User: The target is antibiotic biosynthesis monooxygenase from an Anaerolineales bacterium.

Target sequence: MYGTIAKVTAQPDKIEALRALAARLELAPGQIARYVYRMDANPQEYMLVAVFENRAAYQANATSPAQHKRFMELRSLLTADPEWHDGDIVDSQVQ

Starting nanobody: QVQLVESGGGLVQPGGSLRLSCAASGFTFSDYVMGWFRQDPGKEREFVAALKRDGSTPAYADSVKGRFTISRDNAKNTLYLQMNNPKPEDTAVYYCARGPAYRPRRSEEYYNYWGQGTQVTVSS

Modelled complex:
């Protein structure tokens, strides 16, 4: 499995819009899971976690027109570009 | 229809300079990361440089860092590569490429539209 942990900071007046965007997005082809953390230390700060089957599925999504549109919507709600942290998922347990 | 047209290639002396241009049309240029790649005959394309939508935070291949500068003019829908102190190993066909919206990428698999290329020859 492969994915990213992205730190994003919402514009103060866009927090509800960010939450609404996250709530309506479906998983992309080859995406296993998505987690959206609102950080305790700063309620404008979110960690977006995306889990894909493998690196190839992640790359295919990254170049898709659908993902381009999703990112442009997301970016319009943020104060800055996301901080991206891509990597292999080397351990996971799910009930 | 997405089009990328490179220009400004040619013969240049070592230690000289050359500026490549890429005219973009058929899409909203300012929405995309743009990049330069290069290729010798019979070899795979090599990453040269990439630039965010707003012209900030350039990424460079180690072999060109400090010598080449990527820039863009979103009002003119044009991407640039300033090649200072070129070396014979910089001889290649240079390609302009359109990347995703969200960050510069070094791997060519993230670029889905390509220009026809412009030849740069650095004399020995």
């Amino acid at each position: 499995m492969y994915g990213t942990i992205a730190k994003v900071t919402a514009q103060p007046d866009k927090i509800e819009a960010l939450r609404a965007l996250a709530a309506r997005l479906e998983l992309a082809p080859g995406q296993i899971a998505r987690y959206v953390y609102r950080m305790d230390a700063n309620p404008q700060e979110y960690m977006l976690v995306a889990v894909f089957e493998n690196r190839a599925a992640y790359q295919a999504n990254a170049t898709s027109p659908a993902q381009h549109k999703r990112f442009m919507e997301l970016r319009s709600l943020l104060t800055a570009d996301p901080e991206w942290h891509d990597g292999d998922i080397v351990d996971s347990q799910v009930q | 229809q997405v089009q990328l047209v490179e220009s400004g290639g040619g013969l240049v002396q070592p230690g000289g300079s050359l500026r490549l241009s890429c005219a973009a049309s058929g899409f909203t240029f300012s929405d995309y990361v743009m990049g330069w790649f290069r290729q010798d005959p019979g070899k795979e394309r090599e990453f040269v440089a990439a630039l965010k939508r707003d012209g900030s935070t350039p990424a460079y291949a180690d072999s060109v860092k400090g010598r080449f500068t990527i820039s863009r003019d979103n009002a003119k829908n044009t991407l640039y590569l300033q090649m200072n102190n070129p070396k014979p190993e910089d001889t290649a066909v240079y390609y302009c490429a359109r990347g995703p919206a969200y960050r510069p990428r070094r791997s060519e698999e993230y670029y889905n539209y390509w220009g026809q290329g412009t030849q740069v020859t650095v004399s020995s």

Every structure and outcome discussed here is a computational prediction, with no experimental measurement behind it.

The first candidate carries the binder mutations P100→W/Y110→H, numbered sequentially along the chain. What happens?

Model: The modelled interface deteriorates, so the starting design remains the template on which candidates are built. In CDR3, Y110 lies against target Q59 and A62, while P100 just grazes A62. The candidate has no reliable pose, so the new contacts are unknown and neither mutation can be singled out.

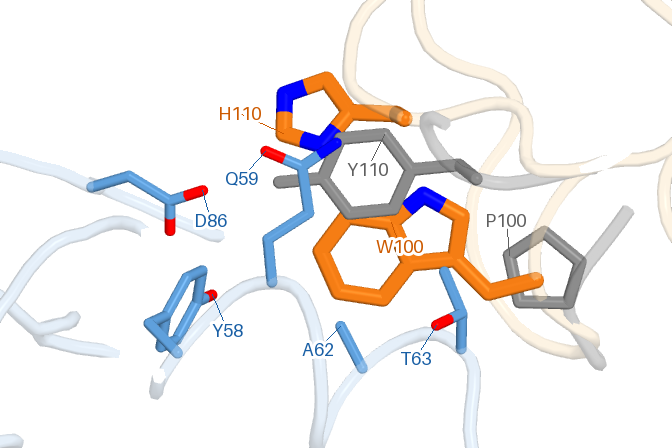
Y110→H and P100→W near target Y58, Q59 and A62, with old side chains gray, new ones orange and target residues blue. The close-ups each come from a single predicted structure, whose polar contacts are dashed; only those that persist from model to model count as bonds in the text.

User: What about A101→K/Y102→F?

Model: This pair makes the modelled interface deteriorate. The template's CDR3 sets A101 against target H68 and F71, and Y102 against target F71 and W84. The candidate cannot be placed with confidence. Lysine may crowd the alanine site, or the tyrosine hydroxyl may matter.

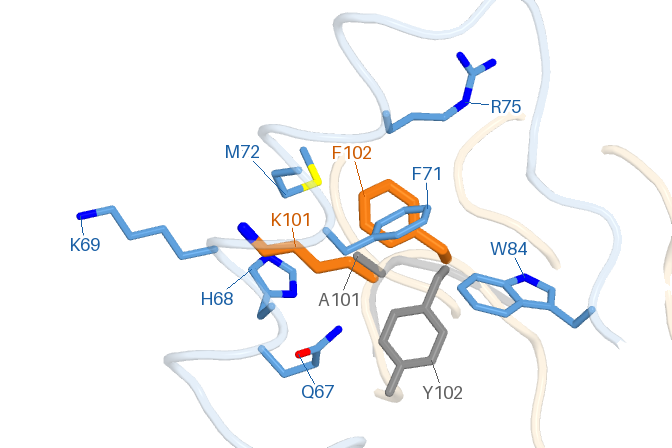
Y102→F and A101→K laid onto the template's pose, near target H68, F71 and W84.

User: And Y32→P/R53→Y/A101→G/Y102→R?

Model: The modelled interface deteriorates here too. Besides the same CDR3 pair, this changes Y32 in CDR1, which meets target H68, and R53 in CDR2, which meets target M72. No dependable pose emerges, though disturbing the packing of all three loops is a plausible cause.

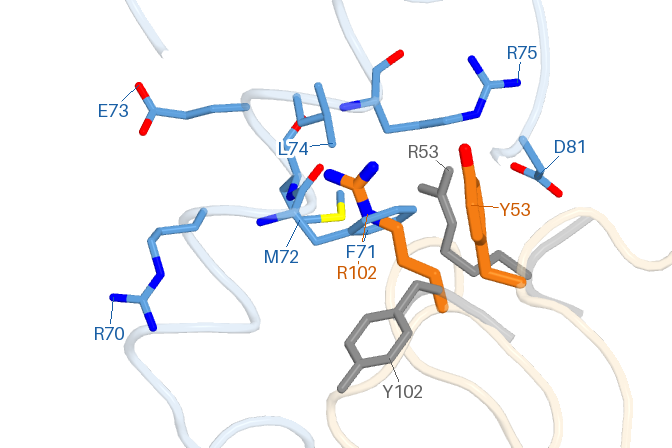
Y102→R and R53→Y laid onto the template's pose, near target F71, M72 and R75.

User: How does D31→N/R53→T fare?

Model: It brings a deterioration of the modelled interface. Binder D31 rests on target H68, and binder R53 touches target M72 close to the target's positive R75. Threonine would remove that possible repulsion, but the pair shows no net benefit, and its pose is too uncertain to say why.

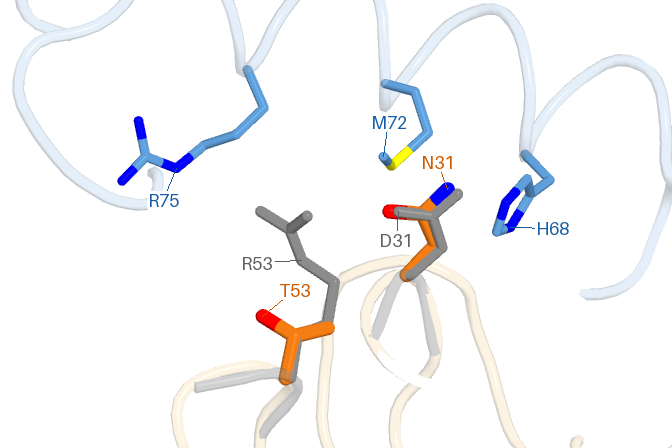
D31→N and R53→T laid onto the template's pose, near target H68, M72 and R75.

User: What comes of D31→E/R103→H/R105→F/N112→I?

Model: The modelled interface improves, and this candidate becomes the template. Where D31 simply rested on target H68, the longer E31 hydrogen-bonds to it and reaches target M72. In CDR3, H103 still lies against target W84 and replaces the arginine's salt bridge to target D86 with packing and a hydrogen bond. F105 gives up its predecessor's bridge to D86 and settles against target Y58 and A62. I112 packs against target T63, which asparagine only brushed.

Elsewhere, binder Y102 gains contact with target Q67 and a backbone hydrogen bond to target W84. Binder K52 loses its salt bridge to target D81, and binder D54 now sits near that like charge. Better packing may outweigh the lost bridges, but no single mutation can take the credit.

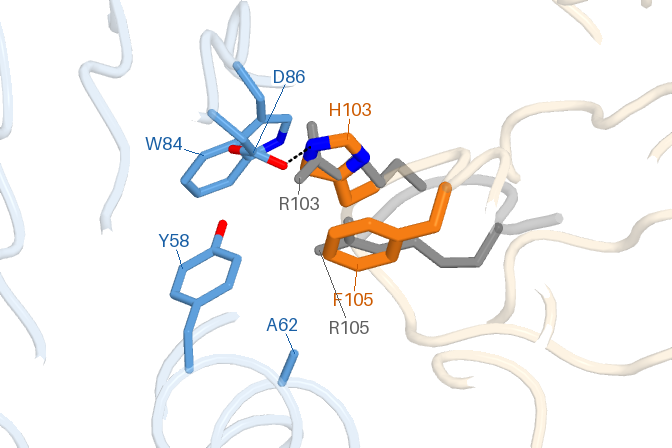
R103→H and R105→F with target Y58, A62, W84 and D86.

User: What does E109→Y/Y110→H do?

Model: The modelled interface deteriorates sharply. In the template's CDR3, E109 contacts target Q59 and makes a backbone hydrogen bond to it, while Y110 covers target Y58, Q59 and A62. The candidate's placement is unresolved, but the smaller, more polar histidine may cover that helix poorly.

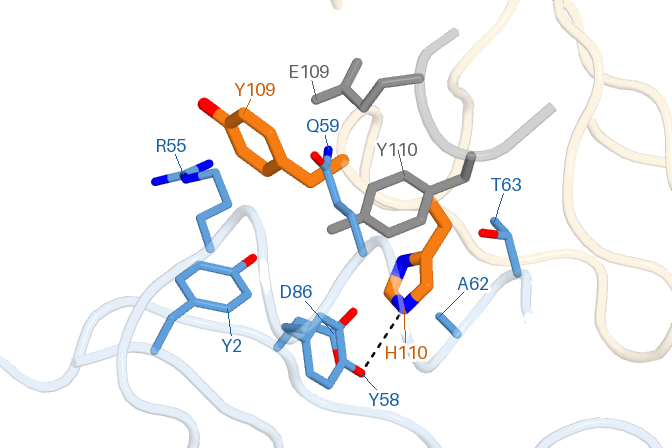
Y110→H and E109→Y beside target Y58, Q59 and A62.

User: And R53→Y/Y102→D/E109→D/Y110→E?

Model: A large deterioration of the modelled interface follows. In this template, R53 forms a salt bridge with target D81, and Y102 nestles among target A62, Q67, F71 and W84. There is no trustworthy new pose. Acids replacing the rings at 102 and 110 probably sacrifice packing and are costly to bury.

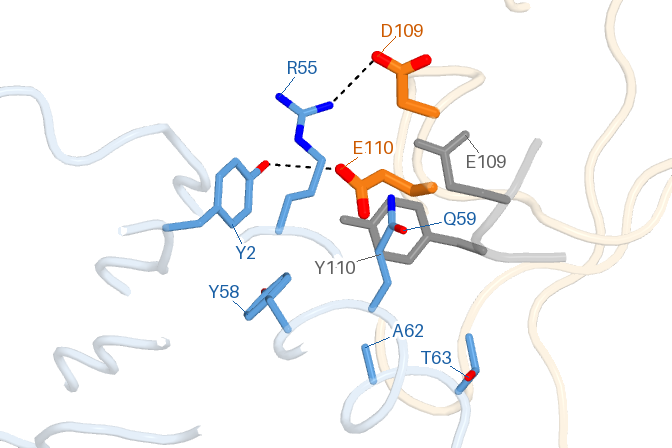
Y110→E and E109→D near target R55, Y58 and Q59.

User: How about E31→Q/R53→K/F105→N/E109→V?

Model: With these, the modelled interface deteriorates heavily. The original residues engage target H68 and M72, D81, Y58 and A62, and Q59, respectively. Even the conservative swaps alter charge or reach, and asparagine lacks phenylalanine's nonpolar surface, but without a credible pose the cause stays open.

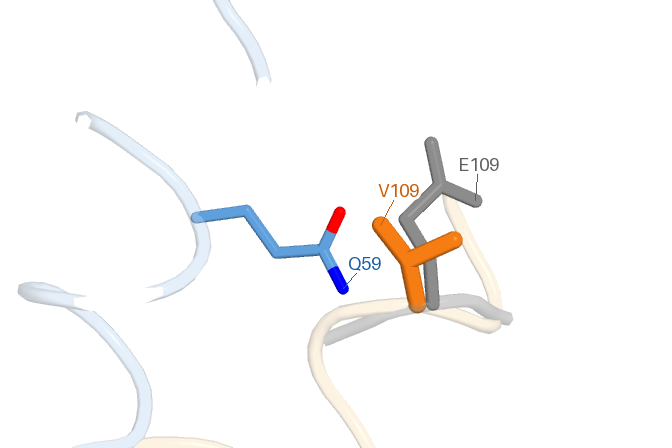
E109→V laid onto the template's pose, beside target Q59.

User: What is the result of Y32→M/Y110→F?

Model: The modelled interface deteriorates. Methionine removes the binder ring that lies against target H68, while phenylalanine keeps a ring for target Y58, Q59 and A62 but drops the hydroxyl. Either loss could matter, and the new contacts cannot be assigned.

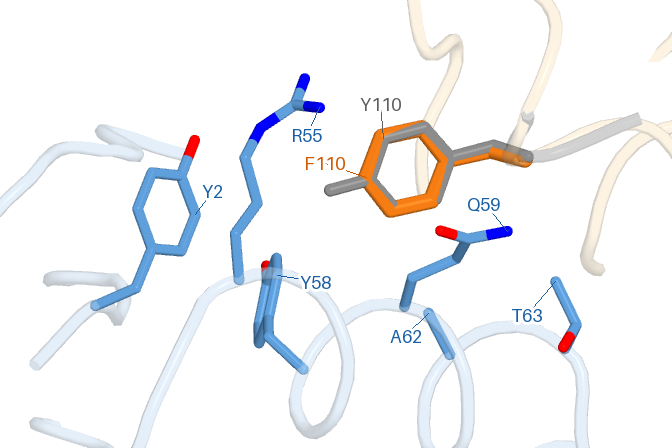
Y110→F beside target Y58, Q59 and A62.

User: And E109→L/Y110→F?

Model: Here the modelled interface deteriorates greatly. Both original residues touch target Q59, and the candidate finds no reliable pose. It shares Y110→F with the previous candidate, so the larger decline hints that E109→L is less well tolerated than Y32→M in that setting.

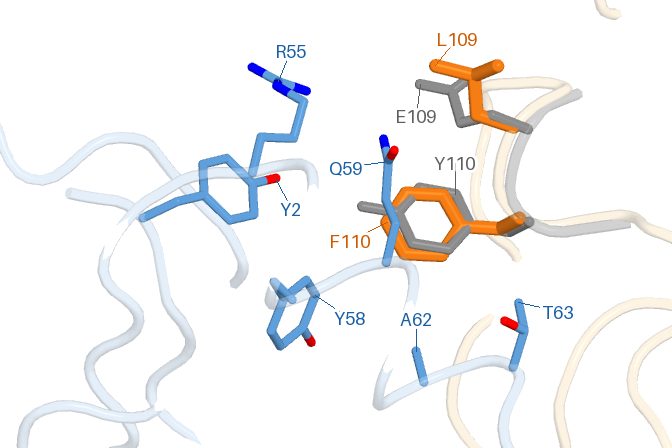
Y110→F and E109→L near target R55, Y58, Q59 and A62.

User: What happens with Y32→F/Y110→W?

Model: The outcome is a deterioration of the modelled interface. The tyrosines facing target H68 and the target helix around Q59 both give way to other aromatics, yet the pose becomes uncertain. Ring shape or a hydroxyl may therefore matter at one or both sites.

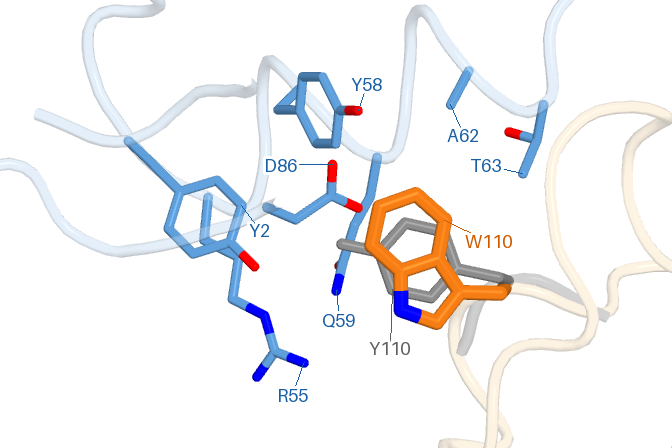
Y110→W with target Y58, Q59, A62 and D86.

User: How does P58→A/S107→E fare?

Model: It improves the modelled interface and is carried forward as the template. Binder position 58, in CDR2, has no stable target contact as proline or alanine. In CDR3, S107 had none either, and E107 only skims target R55. Binder K52 regains its salt bridge to target D81, and binder D54 is no longer close to that acid, although the binder's Y102 loses contact with target Q67 and its H103 loses the hydrogen bond to target D86. The benefit may be indirect, through loop shape or charge.

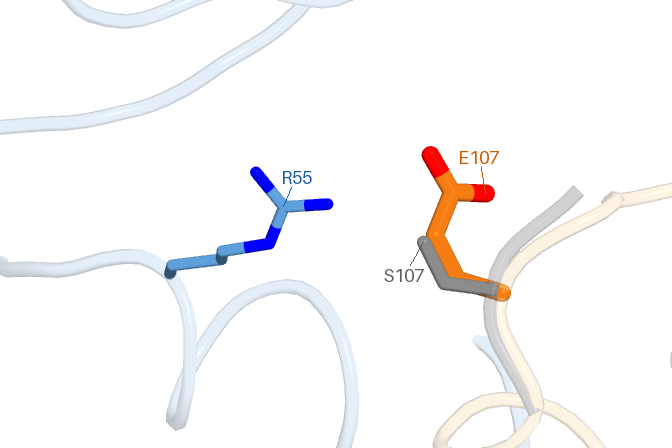
S107→E beside target R55.

User: What about K52→S/E108→R?

Model: The modelled interface improves, making this the new template. Serine gives up the CDR2 lysine's salt bridge to target D81, and position 108 in CDR3 makes no lasting contact before or after. Binder D54 is again near target D81, while binder Y102 now packs against target Q67 and hydrogen-bonds to it. That adjustment may help, but contacts at the mutated sites do not explain the gain.

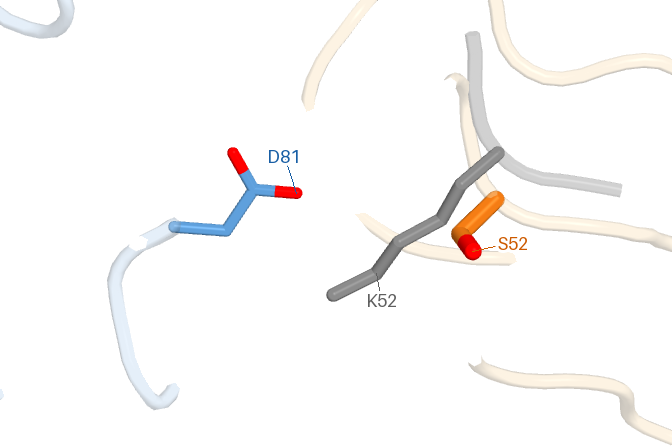
K52→S beside target D81.

User: And Y32→L/P100→I/Y102→W/Y110→Q?

Model: The modelled interface deteriorates severely, and the binder shifts. L32 loses the tyrosine's packing and hydrogen bond with target H68, and Q110 only grazes the helix that Y110 covered. I100 still meets target A62, and W102 keeps the tyrosine's packing partners, trading its hydrogen bond to target Q67 for backbone ones with target A62 and W84.

Binder E31 also lets go of target H68 and M72, and binder R53 swaps its bridge to target D81 for contact with M72, while binder S52 picks up D81. The losses in CDR1 and at 110 plausibly outweigh the gains.

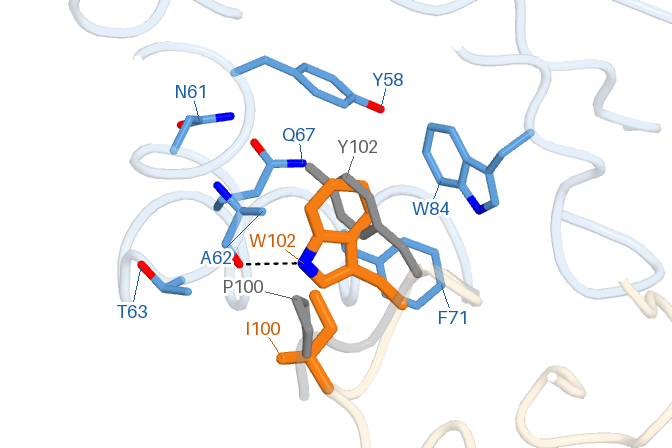
Y102→W and P100→I among target A62, Q67, F71 and W84.

User: What comes of R53→I/Y102→R/H103→F/Y110→H?

Model: Together they make the modelled interface deteriorate steeply. Isoleucine cannot reproduce the salt bridge to target D81, nor phenylalanine the hydrogen bond that H103 makes to target D86 in this template. Both packed CDR3 tyrosines go as well. With no settled pose, these possible costs cannot be separated.

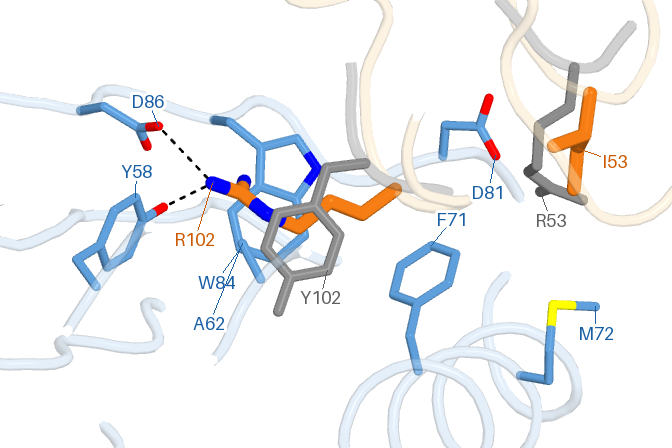
Y102→R and R53→I near target F71, D81 and W84.

User: How about E31→Y/A58→T?

Model: The modelled interface deteriorates by a wide margin. Binder E31 hydrogen-bonds to target H68 and touches target M72, whereas binder A58 has no regular partner. That casts suspicion on the bulky tyrosine, but the pose is uncertain and an indirect effect from 58 remains possible.

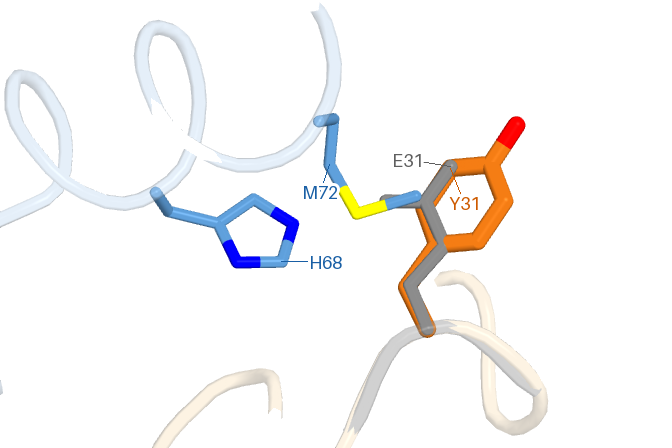
E31→Y laid onto the template's pose, beside target H68 and M72.

User: What does R53→W/Y102→G do?

Model: It causes a major deterioration of the modelled interface. Glycine deletes the ring lodged among target A62, Q67, F71 and W84, and tryptophan removes the charge paired with target D81. No convincing pose remains, perhaps because glycine leaves a gap and loosens CDR3.

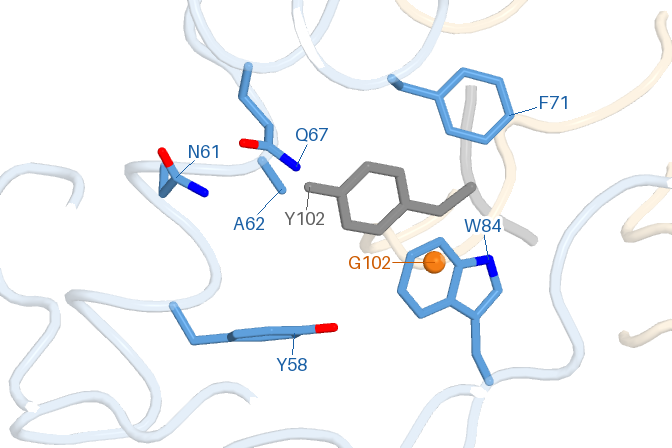
Y102→G among target A62, Q67, F71 and W84.

User: And Y32→I/R53→T/P100→K/F105→Y?

Model: The modelled interface deteriorates strongly, with a shift in pose. T53 replaces the salt bridge to target D81 with hydrogen bonds, and K100 meets target T63 instead of A62. F105 only brushes target D86 in this template, whereas Y105 packs against target Y58 and A62 and hydrogen-bonds to Y58. However, I32 loses target H68, binder E31 loses target H68 and M72, and binder A101 leaves target F71. The new contacts apparently cannot make up for releasing that helix.

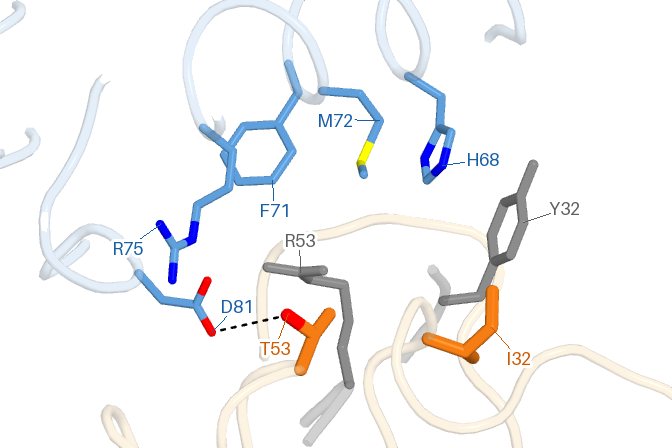
R53→T and Y32→I near target H68, M72, R75 and D81.

User: What happens with R53→W/P104→I?

Model: The modelled interface deteriorates sharply. W53 lies against target R75 and D81, with a hydrogen bond to D81 in place of the salt bridge. Position 104 in CDR3 has no stable contact either way. Binder F105 gains packing against target Y58 and A62, but binder P100 leaves A62 and binder Y102 loses its hydrogen bond to target Q67. Losing the arginine's charge or the proline's rigidity could be responsible.

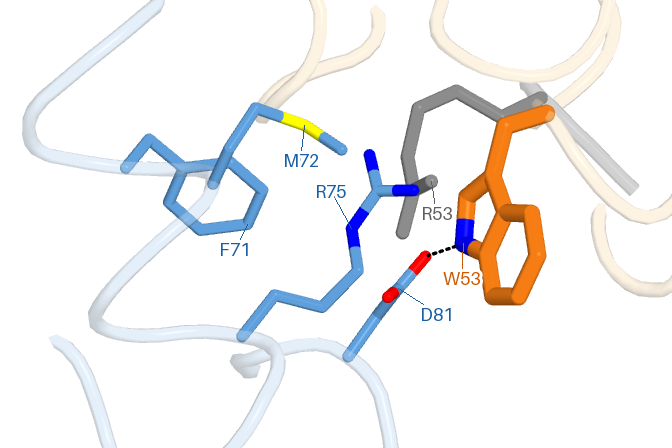
R53→W with target F71, M72, R75 and D81.

User: Which design is best overall?

Model: It is the template carrying D31→E/K52→S/P58→A/R103→H/R105→F/S107→E/E108→R/N112→I. Its modelled interface improves greatly on the start and is predicted with confidence.

Final sequence: QVQLVESGGGLVQPGGSLRLSCAASGFTFSEYVMGWFRQDPGKEREFVAALSRDGSTAAYADSVKGRFTISRDNAKNTLYLQMNNPKPEDTAVYYCARGPAYHPFREREYYIYWGQGTQVTVSS

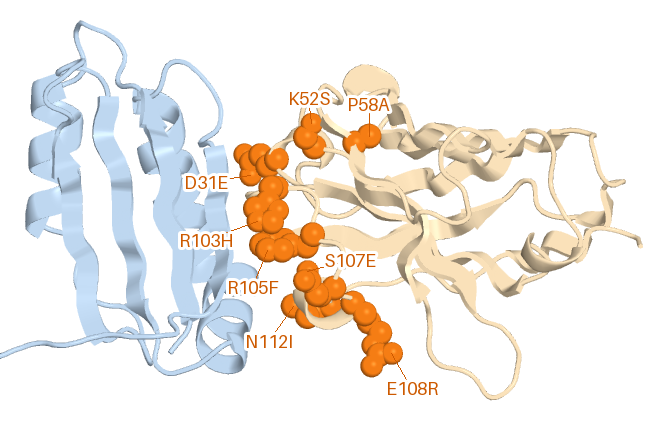
The whole final complex, with the target pale blue, the binder pale orange and side chains that differ from the start as orange spheres.

User: What does this target want from a binder?

Model: The predictions favor aromatic packing from CDR3, supported by hydrogen bonds. That means tyrosine at 102 against target A62, Q67, F71 and W84, and tyrosine at 110 across target Y58, Q59 and A62. Around them, the binder's compact P100 and A101 meet target A62 and F71, its H103 engages target W84 and D86, and its nonpolar I112 meets target T63.

In the other loops, they favor glutamate at 31 and tyrosine at 32 for holding target H68, and arginine at 53 for pairing with target D81, despite the nearby target R75. Other salt bridges appear dispensable, since those from binder positions 52, 103 and 105 disappear in candidates that improve. Positions with little direct contact, such as 58, 107 and 108, also change in those candidates.

The predictions argue against pulling CDR1 away from target H68, and against replacing binder Y32, R53, Y102, E109 or Y110, even with similar side chains. Every candidate that does so deteriorates, though each carries several mutations, so the cost at any one position remains an inference.